Target, the sulfur acceptor protein CsdE: MTELNRNAIQAQLKACTSKEATFKELVSLSKQLERLTDAEKIEENKVKGCESAVWLIERQENGVCSFKADSDAKLMRGVLMVILSLANGHSKAELQATDLAAELNEFNLSSYLTSSRTNGILGILQQIQT

Starting antibody Fv, with heavy (HC) and light (LC) chains each numbered sequentially: VH: EVQLVESGGGLVQPGGSLKLSCAASGFTFSNYTMNWVRQAPGKGLEWVARINLIKYGGDTYYADSVKDRFTISRDDSKNTAYLQMNNLKTEDTAVYYCARTDMGFGHAFDYWGQGTLVTVSS VL: QTVVTQEPSLTVSPGGTVTLTCGSSTGAITTKHIVNWVQQKPGQAPRGLIGSKGKKVSGTPARFSGSLLGGKAALTLSGVQPEDEAEYYCLLFYRRLWVFGGGTKLTVL

The predicted pose of the binder on its target:
């Protein structure tokens, strides 16, 4: 299983100097996302409020959260890689103590965000923290 | 039993470099977050750095006082954490402890090493 | 810059009760925060006492308890023993970093 590295993903996205470079990097990240199986893409795993279908699965081992996520939308899968890099390897208490939305703003993603995409992303972050 | 043993401390001039090691035994090292904590002579404790589990990307975090000068790392095959210290300053003079964090039990800093002394002096 | 504040020193008689507090420059400490307590006796390495939500590290005596009090974290010692004379640090998890308080020197007289 590929291990997520927040610092590497942040460096890649911060190096982008245009909308086109940012979208290209998100597409590259989307190809690295471990996809969910059809058995995992069920209604109870679906995040509500997302414009595109988004699924999120949480597991815990020894108090440490590990998430898997998927979406039908390619650019959203790239954003999910960023979100997973913020969340995986931390306890629920750590995630609840962290302003994940503020941290996500550090990834140079403004060219992707619409109001509906922002709302969907906030729903994903809220579910990670629940 | 759980043991953490620091080594690599010594005397170094300002601007110099030093690498500390923390050898771990008695537990599954790869399952724990590792920290460096320092204590200047006659002063309190200061958290320096931590490194997350490699299976979750091995993300690193630093106190502002050492950011961009210090690098924490780990080699799970050797059960060892490291602290590479570059561009050392006199205010970095301290005993350096390694400690583990039990994320499954209240995030406690439950086991500490004995410390290793770093002196930065002209 | 986050600052975590503790009483510099406190004194208690053997058998007495004392409460050490831990405050944050970022605002009130609540059940959403992670706060730990660490003991250091003179000439010794620190040891963990209490993790988040008052969870005691193995070997922490029953007389130690962690709680929240008026927007601060609190460490209460009930029935203090002479061997409890030590320096006590709280540490707060804030924005992915740990921040130690200045420590409280507890004297048992």
């Amino acid at each position: 299983m590929t291990e997520l590295n927040r610092n590497a993903i942040q460096a890649q996205l911060k190096a982008c100097t245009s909308k086109e470079a940012t979208f290209k990097e998100l597409v590259s990240l989307s190809k690295q996302l471990e996809r969910l199986t059809d058995a995992e893409k069920i209604e109870e795993n679906k995040v509500k409020g997302c414009e595109s279908a988004v699924w999120l699965i949480e597991r815990q081992e020894n108090g440490v959260c590990s998430f898997k996520a998927d979406s039908d939308a390619k650019l959203m899968r790239g954003v999910l890689m960023v979100i997973l890099s913020l969340a995986n390897g931390h306890s629920k208490a750590e995630l609840q103590a962290t302003d994940l939305a503020a941290e996500l703003n550090e990834f140079n993603l403004s060219s992707y965000l619409t109001s509906s995409r922002t709302n969907g992303i906030l729903g994903i972050l809220q579910q990670i923290q629940t | 039993e759980v043991q953490l043993v620091e080594s690599g401390g010594g005397l170094v001039q300002p601007g110099g470099s030093l690498k500390l090691s923390c050898a771990a035994s008695g537990f599954t090292f790869s399952n724990y977050t590792m920290n460096w904590v320092r204590q200047a002579p006659g002063k309190g404790l200061e958290w320096v750095a931590r490194i997350n589990l490699i299976k979750y990307g091995g993300d690193t975090y630093y106190a502002d006082s050492v950011k961009d000068r210090f690098t924490i790392s780990r080699d799970d095959s050797k059960n060892t954490a490291y602290l590479q210290m570059n561009n050392l300053k006199t205010e970095d003079t301290a005993v350096y402890y390694c400690a583990r964090t039990d994320m499954g039990f209240g995030h406690a800093f439950d086991y500490w090493g004995q410390g290793t002394l770093v002196t930065v002096s002209s | 810059q986050t600052v975590v504040t503790q009483e510099p020193s406190l004194t208690v008689s053997p058998g007495g009760t004392v409460t050490l507090t831990c405050g944050s420059s970022t605002g009130a400490i609540t059940t959403k925060h992670i706060v730990n307590w660490v003991q250091q006796k003179p000439g010794q390495a620190p040891r963990g006492l209490i993790g988040s939500k008052g969870k005691k590290v193995s070997g922490t005596p029953a007389r130690f308890s962690g709680s929240l009090l008026g927007g601060k974290a609190a460490l209460t010692l009930s029935g203090v023993q002479p061997e409890d004379e030590a320096e006590y640090y709280c540490l707060l998890f804030y924005r992915r970093l740990w921040v130690f308080g200045g420590g409280t020197k507890l004297t048992v007289l």

All structures and binding outcomes described here were predicted computationally, and none was measured.

## Design 1

HC N52D/F105N was predicted to be strongly affinity-enhancing and became the reference. In CDR-H2, Asn52 had hydrogen-bonded to the backbone of target Gly89, whereas Asp52 only grazed target His90. HC position 105 made no stable contact before or after. HC Arg50 and LC Arg96 gained salt bridges to target Glu94, while HC His107 stopped packing against it. The new charge pairs may explain the gain, but neither swap was tested alone.

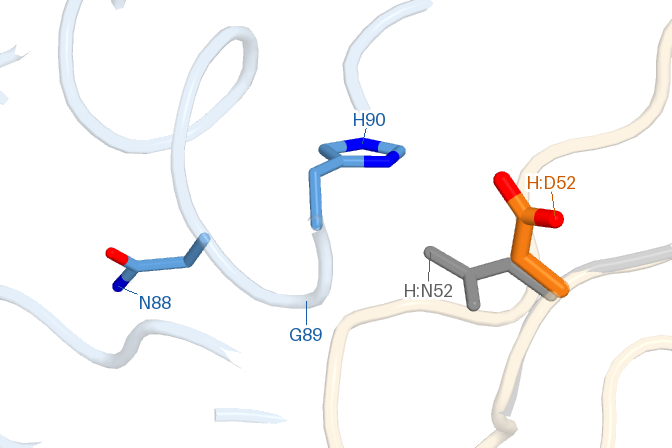
HC N52D near target Asn88, Gly89 and His90, with the old side chain gray, the new one orange and target residues blue. The close-ups each come from a single predicted structure, whose polar contacts are dashed; a bond that most other predictions lack is treated as absent in the text.

## Design 2

For LC R96Q versus the reference, predicted binding heavily favored the reference. In CDR-L3, Arg96 had formed salt bridges with target Glu94 and Glu103, hydrogen-bonded to target His90 and the Leu86 backbone, and packed against target Thr98 and Glu103. The variant could not be docked reliably, suggesting that neutral glutamine could not replace this network in this background.

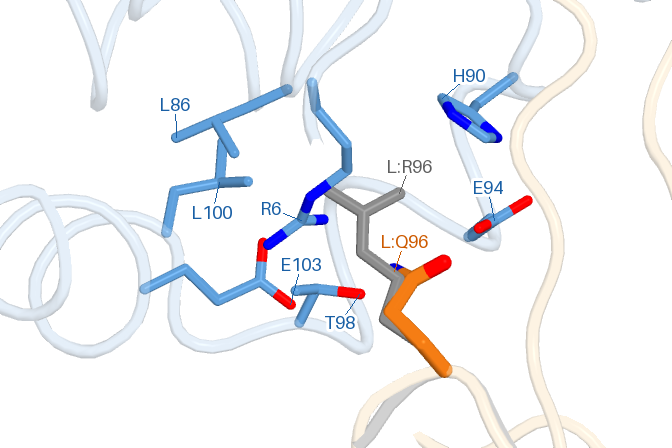
LC R96Q, overlaid on the reference pose, near target His90, Glu94 and Glu103.

## Design 3

HC G104S was a predicted improvement on the reference and was carried forward. Both residues at this CDR-H3 position only brushed target Asn62 and Gly63, so the contacts did not explain the gain. Serine may have restrained a loop that glycine left flexible.

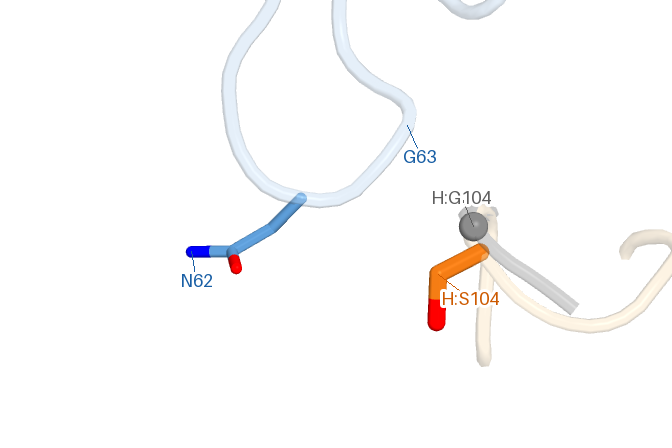
HC G104S beside target Asn62 and Gly63.

## Design 4

HC Y56S was computed to be strongly affinity-reducing. The CDR-H2 tyrosine had lain against target Val64, Ser66, Asn88 and Gly89, of which serine reached only Gly89. HC Asp59 also lost its hydrogen bond to the target Arg6 backbone. A broad ring probably spanned this patch of strand and loop as a small side chain could not.

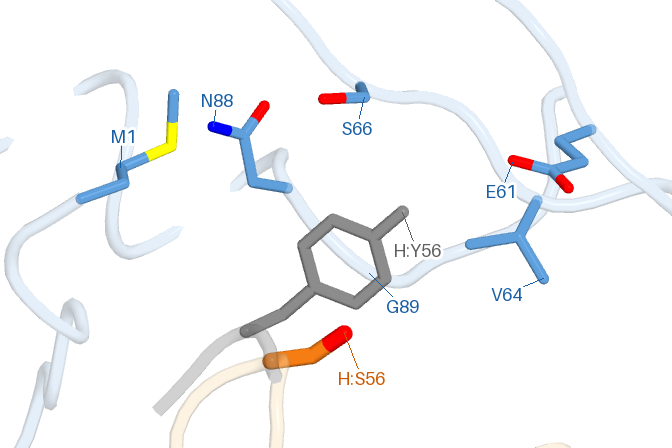
HC Y56S with target Val64, Ser66, Asn88 and Gly89.

## Design 5

Comparing HC R50N/LC R96V with the reference gave the reference a large advantage in predicted binding. Both arginines had paired with target Glu94, and without them no dependable binding mode emerged. Removing positive charge opposite an acidic helix was a plausible cause, although the two effects could not be separated.

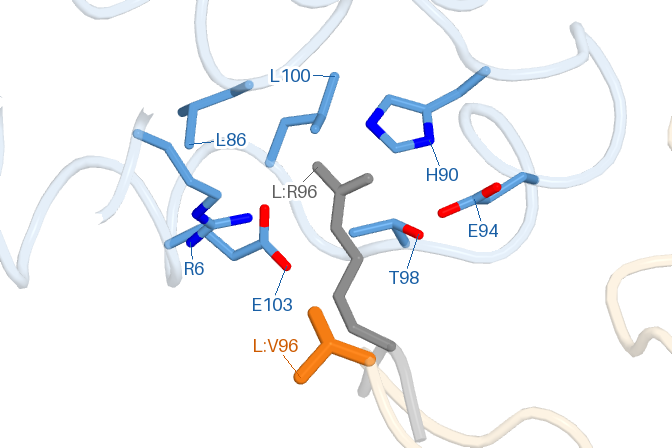
LC R96V, superimposed on the reference pose, near target Glu94, Thr98 and Glu103.

## Design 6

LC R96K was a large predicted regression from the reference. Lysine kept the salt bridge to target Glu94 and the packing against Glu103, but lost the Glu103 salt bridge, the hydrogen bonds and the Thr98 contact. Like arginine, it lay near the positive target Arg6. Charge alone apparently could not stand in for arginine's reach and hydrogen bonding.

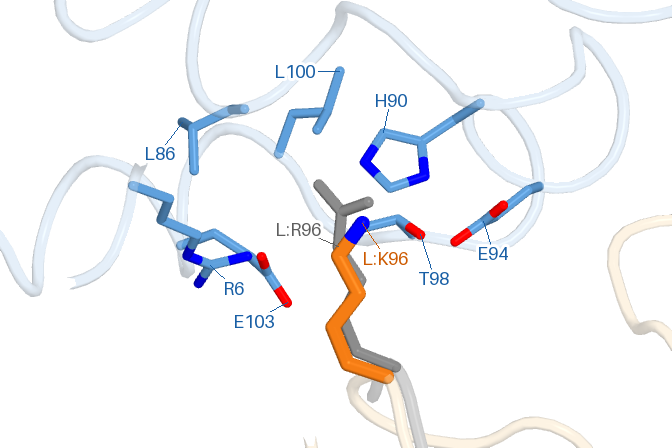
LC R96K among target Arg6, Glu94, Thr98 and Glu103.

## Design 7

HC M103A was modelled as roughly affinity-neutral and was not retained. Methionine in CDR-H3 had rested against target Val64, whereas alanine only skimmed target Asn62, Gly63 and Val64. That hydrophobic contact therefore seemed to contribute little.

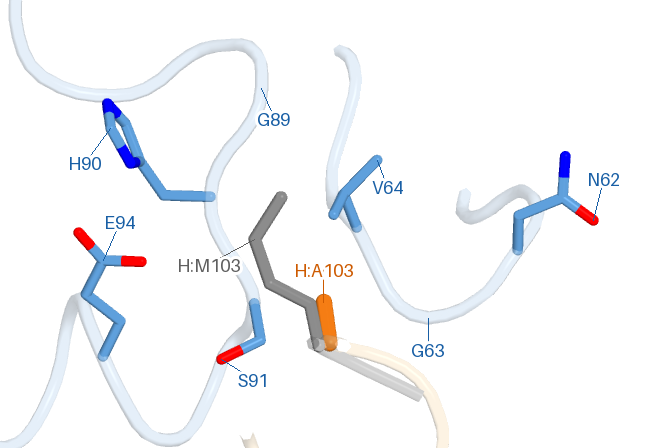
HC M103A near target Asn62, Gly63 and Val64.

## Design 8

Between HC N31Y/HC K55R/LC R96M and the reference, expected binding lay far in the reference's favor. HC Asn31 had made glancing contact with target Asn62, and HC Lys55 had formed a salt bridge with target Glu61. The variant could not be placed with confidence. Loss of the LC Arg96 network may have sufficed, as in Design 2, but the HC swaps could also have contributed.

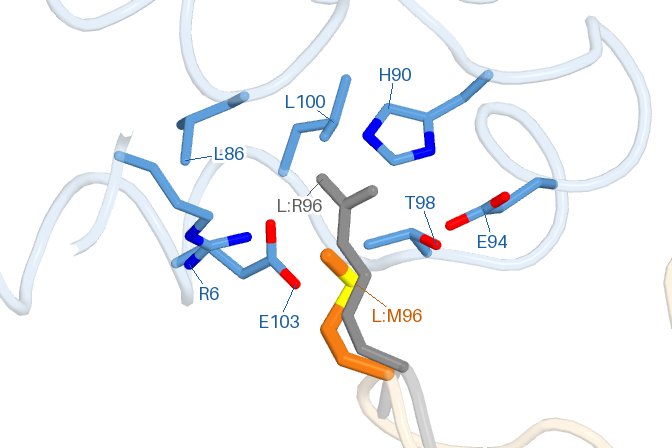
LC R96M, overlaid on the reference pose, with target His90, Glu94 and Glu103.

## Design 9

HC D52G/S104R was a computed regression from the reference. Gly52 lost the marginal contact with target His90, while Arg104 packed against target Asn62. These small contact changes did not account for the decline, which might have reflected a looser CDR-H2 or added bulk and charge in CDR-H3.

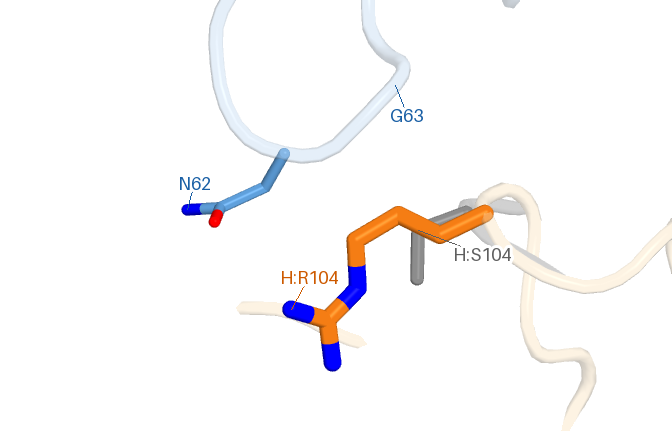
HC S104R beside target Asn62 and Gly63.

## Design 10

HC D59T/HC M103T/LC R96L was predicted to be affinity-enhancing and became the reference. HC Thr59 still packed against target Arg6 but lacked aspartate's hydrogen bond to its backbone. HC Thr103 only brushed target Val64, Ser91 and Glu94. LC Leu96 kept the packing against target Thr98 and Glu103, shedding both arginine's polar network and its like-charge approach to target Arg6.

Elsewhere, HC Tyr61 gained a hydrogen bond to target His90, and HC Ser104 and His107 settled against target Asn62 and Glu94, respectively. HC Arg50 lost its salt bridge to target Glu94, and HC Tyr56 its contact with target Asn88. The new contacts and reduced repulsion may have outweighed these losses, though no single swap could be credited.

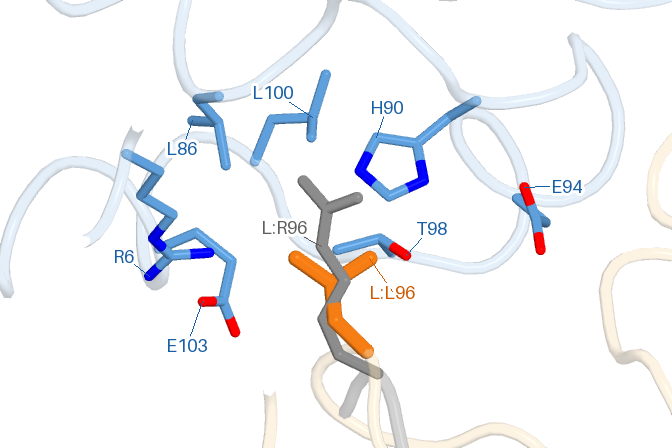
LC R96L with target Arg6, Thr98 and Glu103.

## Design 11

For HC T59D versus the reference, the advantage in modelled binding went to the reference by a wide margin. Threonine had packed against target Arg6, and restoring aspartate left no reliable pose. Since HC Asp59 had been accommodated alongside LC Arg96, the need for threonine probably depended on the surrounding residues, particularly LC Leu96.

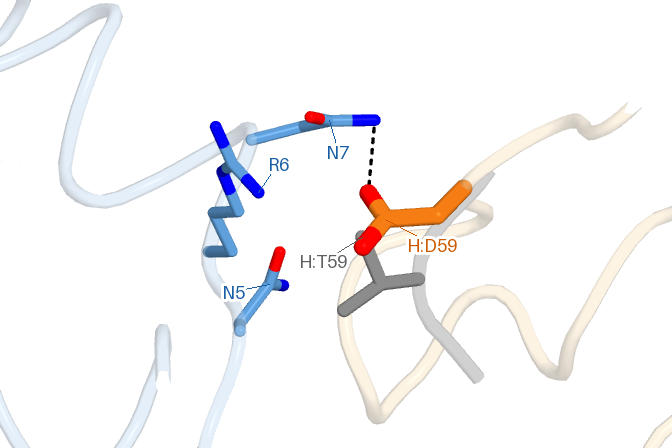
HC T59D near target Asn5, Arg6 and Asn7.

## Design 12

HC T59D/LC Y94H/LC L96R was a large predicted step back from the reference. HC Asp59 and LC Arg96 recovered their earlier polar contacts, HC Arg50 again paired with target Glu94, and HC Tyr56 regained target Asn88. The contacts acquired by HC Tyr61, Ser104 and His107 in Design 10 disappeared. Neither tyrosine nor histidine at LC position 94 steadily touched the target. The interface appeared to have reverted to its older arrangement.

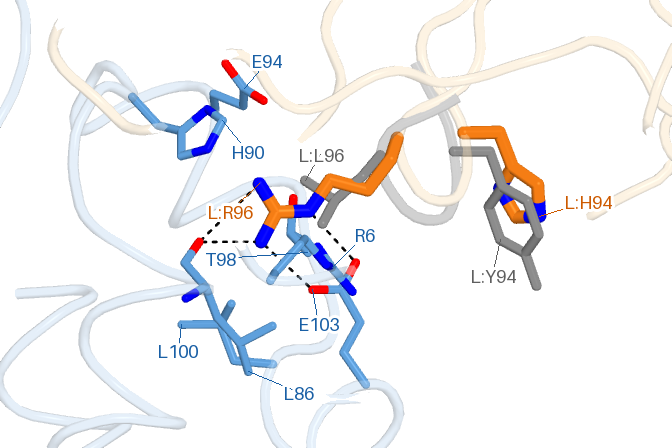
LC Y94H/L96R with target Arg6, His90, Glu94 and Glu103.

## Design 13

HC T59D/LC L96R was computed to be affinity-reducing. Both residues regained their former contacts, but hydrogen bonds from HC Thr60 to target Asn7 and from HC Tyr61 to target His90 were lost, as was HC Ser104 packing against target Asn62.

The decline was milder than in Design 11, suggesting that LC Arg96 partly compensated for HC Asp59. It was also milder than in Design 12, which implied a cost for LC Y94H, perhaps through the shape of CDR-L3.

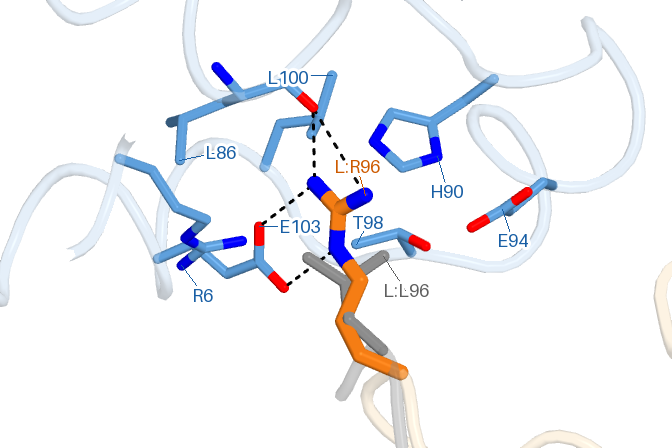
LC L96R among target Leu86, His90, Glu94 and Glu103.

## Design 14

Set against HC D52P/LC F93D, the reference held a large advantage in predicted binding. HC Asp52 had only grazed target His90, whereas LC Phe93 had packed against target Glu94. No trustworthy complex was obtained for the variant. Proline may have distorted CDR-H2, or aspartate may have replaced aromatic packing with repulsion from the glutamate.

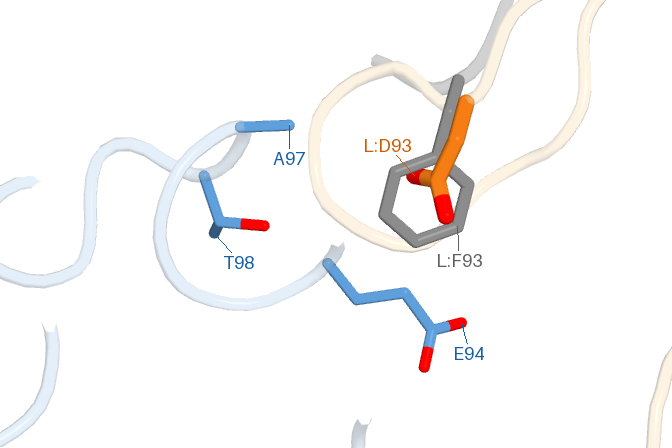
LC F93D near target Glu94, Ala97 and Thr98.

## Design 15

HC G58N/T103N was a large modelled regression from the reference. Asn58, like glycine, only skimmed target Asn5 and Asn7. Asn103 packed against target Val64 and HC Tyr56 regained target Asn88, while HC Ser104 lost its packing against target Asn62. The contacts did not explain so large a decline. CDR-H2 may have needed a backbone conformation most accessible to glycine.

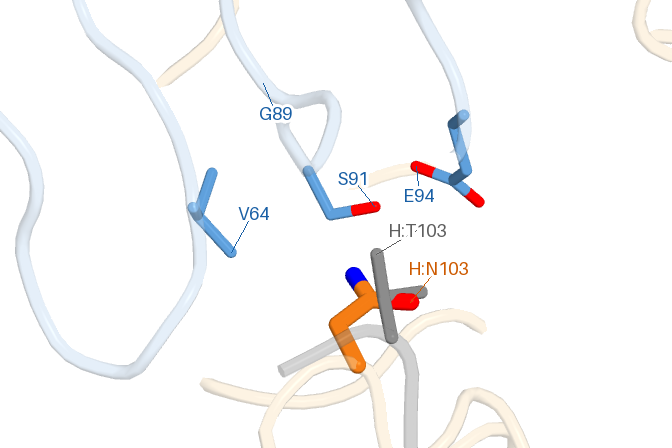
HC T103N with target Val64, Gly89, Ser91 and Glu94.

## Best design and target preferences

Design 10 was the best overall and was predicted to bind far better than the start. It carried HC N52D/D59T/M103T/G104S/F105N and LC R96L, and its interface was modelled with confidence.

Final sequence: VH: EVQLVESGGGLVQPGGSLKLSCAASGFTFSNYTMNWVRQAPGKGLEWVARIDLIKYGGTTYYADSVKDRFTISRDDSKNTAYLQMNNLKTEDTAVYYCARTDTSNGHAFDYWGQGTLVTVSS VL: QTVVTQEPSLTVSPGGTVTLTCGSSTGAITTKHIVNWVQQKPGQAPRGLIGSKGKKVSGTPARFSGSLLGGKAALTLSGVQPEDEAEYYCLLFYRLLWVFGGGTKLTVL

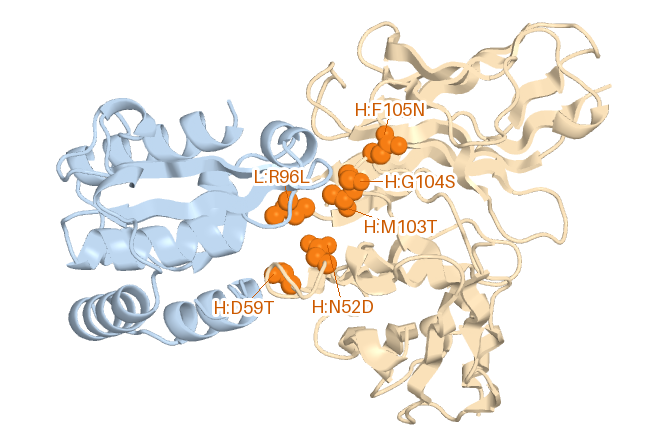
The final complex, with the target pale blue, the binder pale orange and side chains differing from the start as orange spheres.

The predictions favored a large aromatic side chain at HC position 56, covering target Val64, Ser66 and Gly89. They also favored HC Thr59 against target Arg6, combined with hydrophobic LC Leu96 against target Thr98 and Glu103. These two positions appeared coupled: with HC Asp59, arginine was the best residue tried at LC position 96. Serine was preferred to glycine at HC position 104, while HC position 103 needed little bulk.

Other contacts in the final model were not tested individually. Positive side chains met acidic ones, with HC Lys55 at target Glu61 and LC Arg95 at target Glu103 and Glu106. LC Ile34, LC Phe93 and HC His107 packed around target Glu94. HC Gly57, Thr60, Tyr61 and His107 hydrogen-bonded to target Asn5, Asn7, His90 and Ser91, respectively.

The predictions disfavored shrinking HC Tyr56 to serine, pairing HC Asp59 with a residue other than arginine at LC position 96, and probably LC Y94H. Evidence from combined swaps alone also weighed against glycine or proline at HC position 52, asparagine at HC position 58 and aspartate at LC position 93. Overall, they rewarded compatible combinations of residues more than the number of polar contacts at any one position.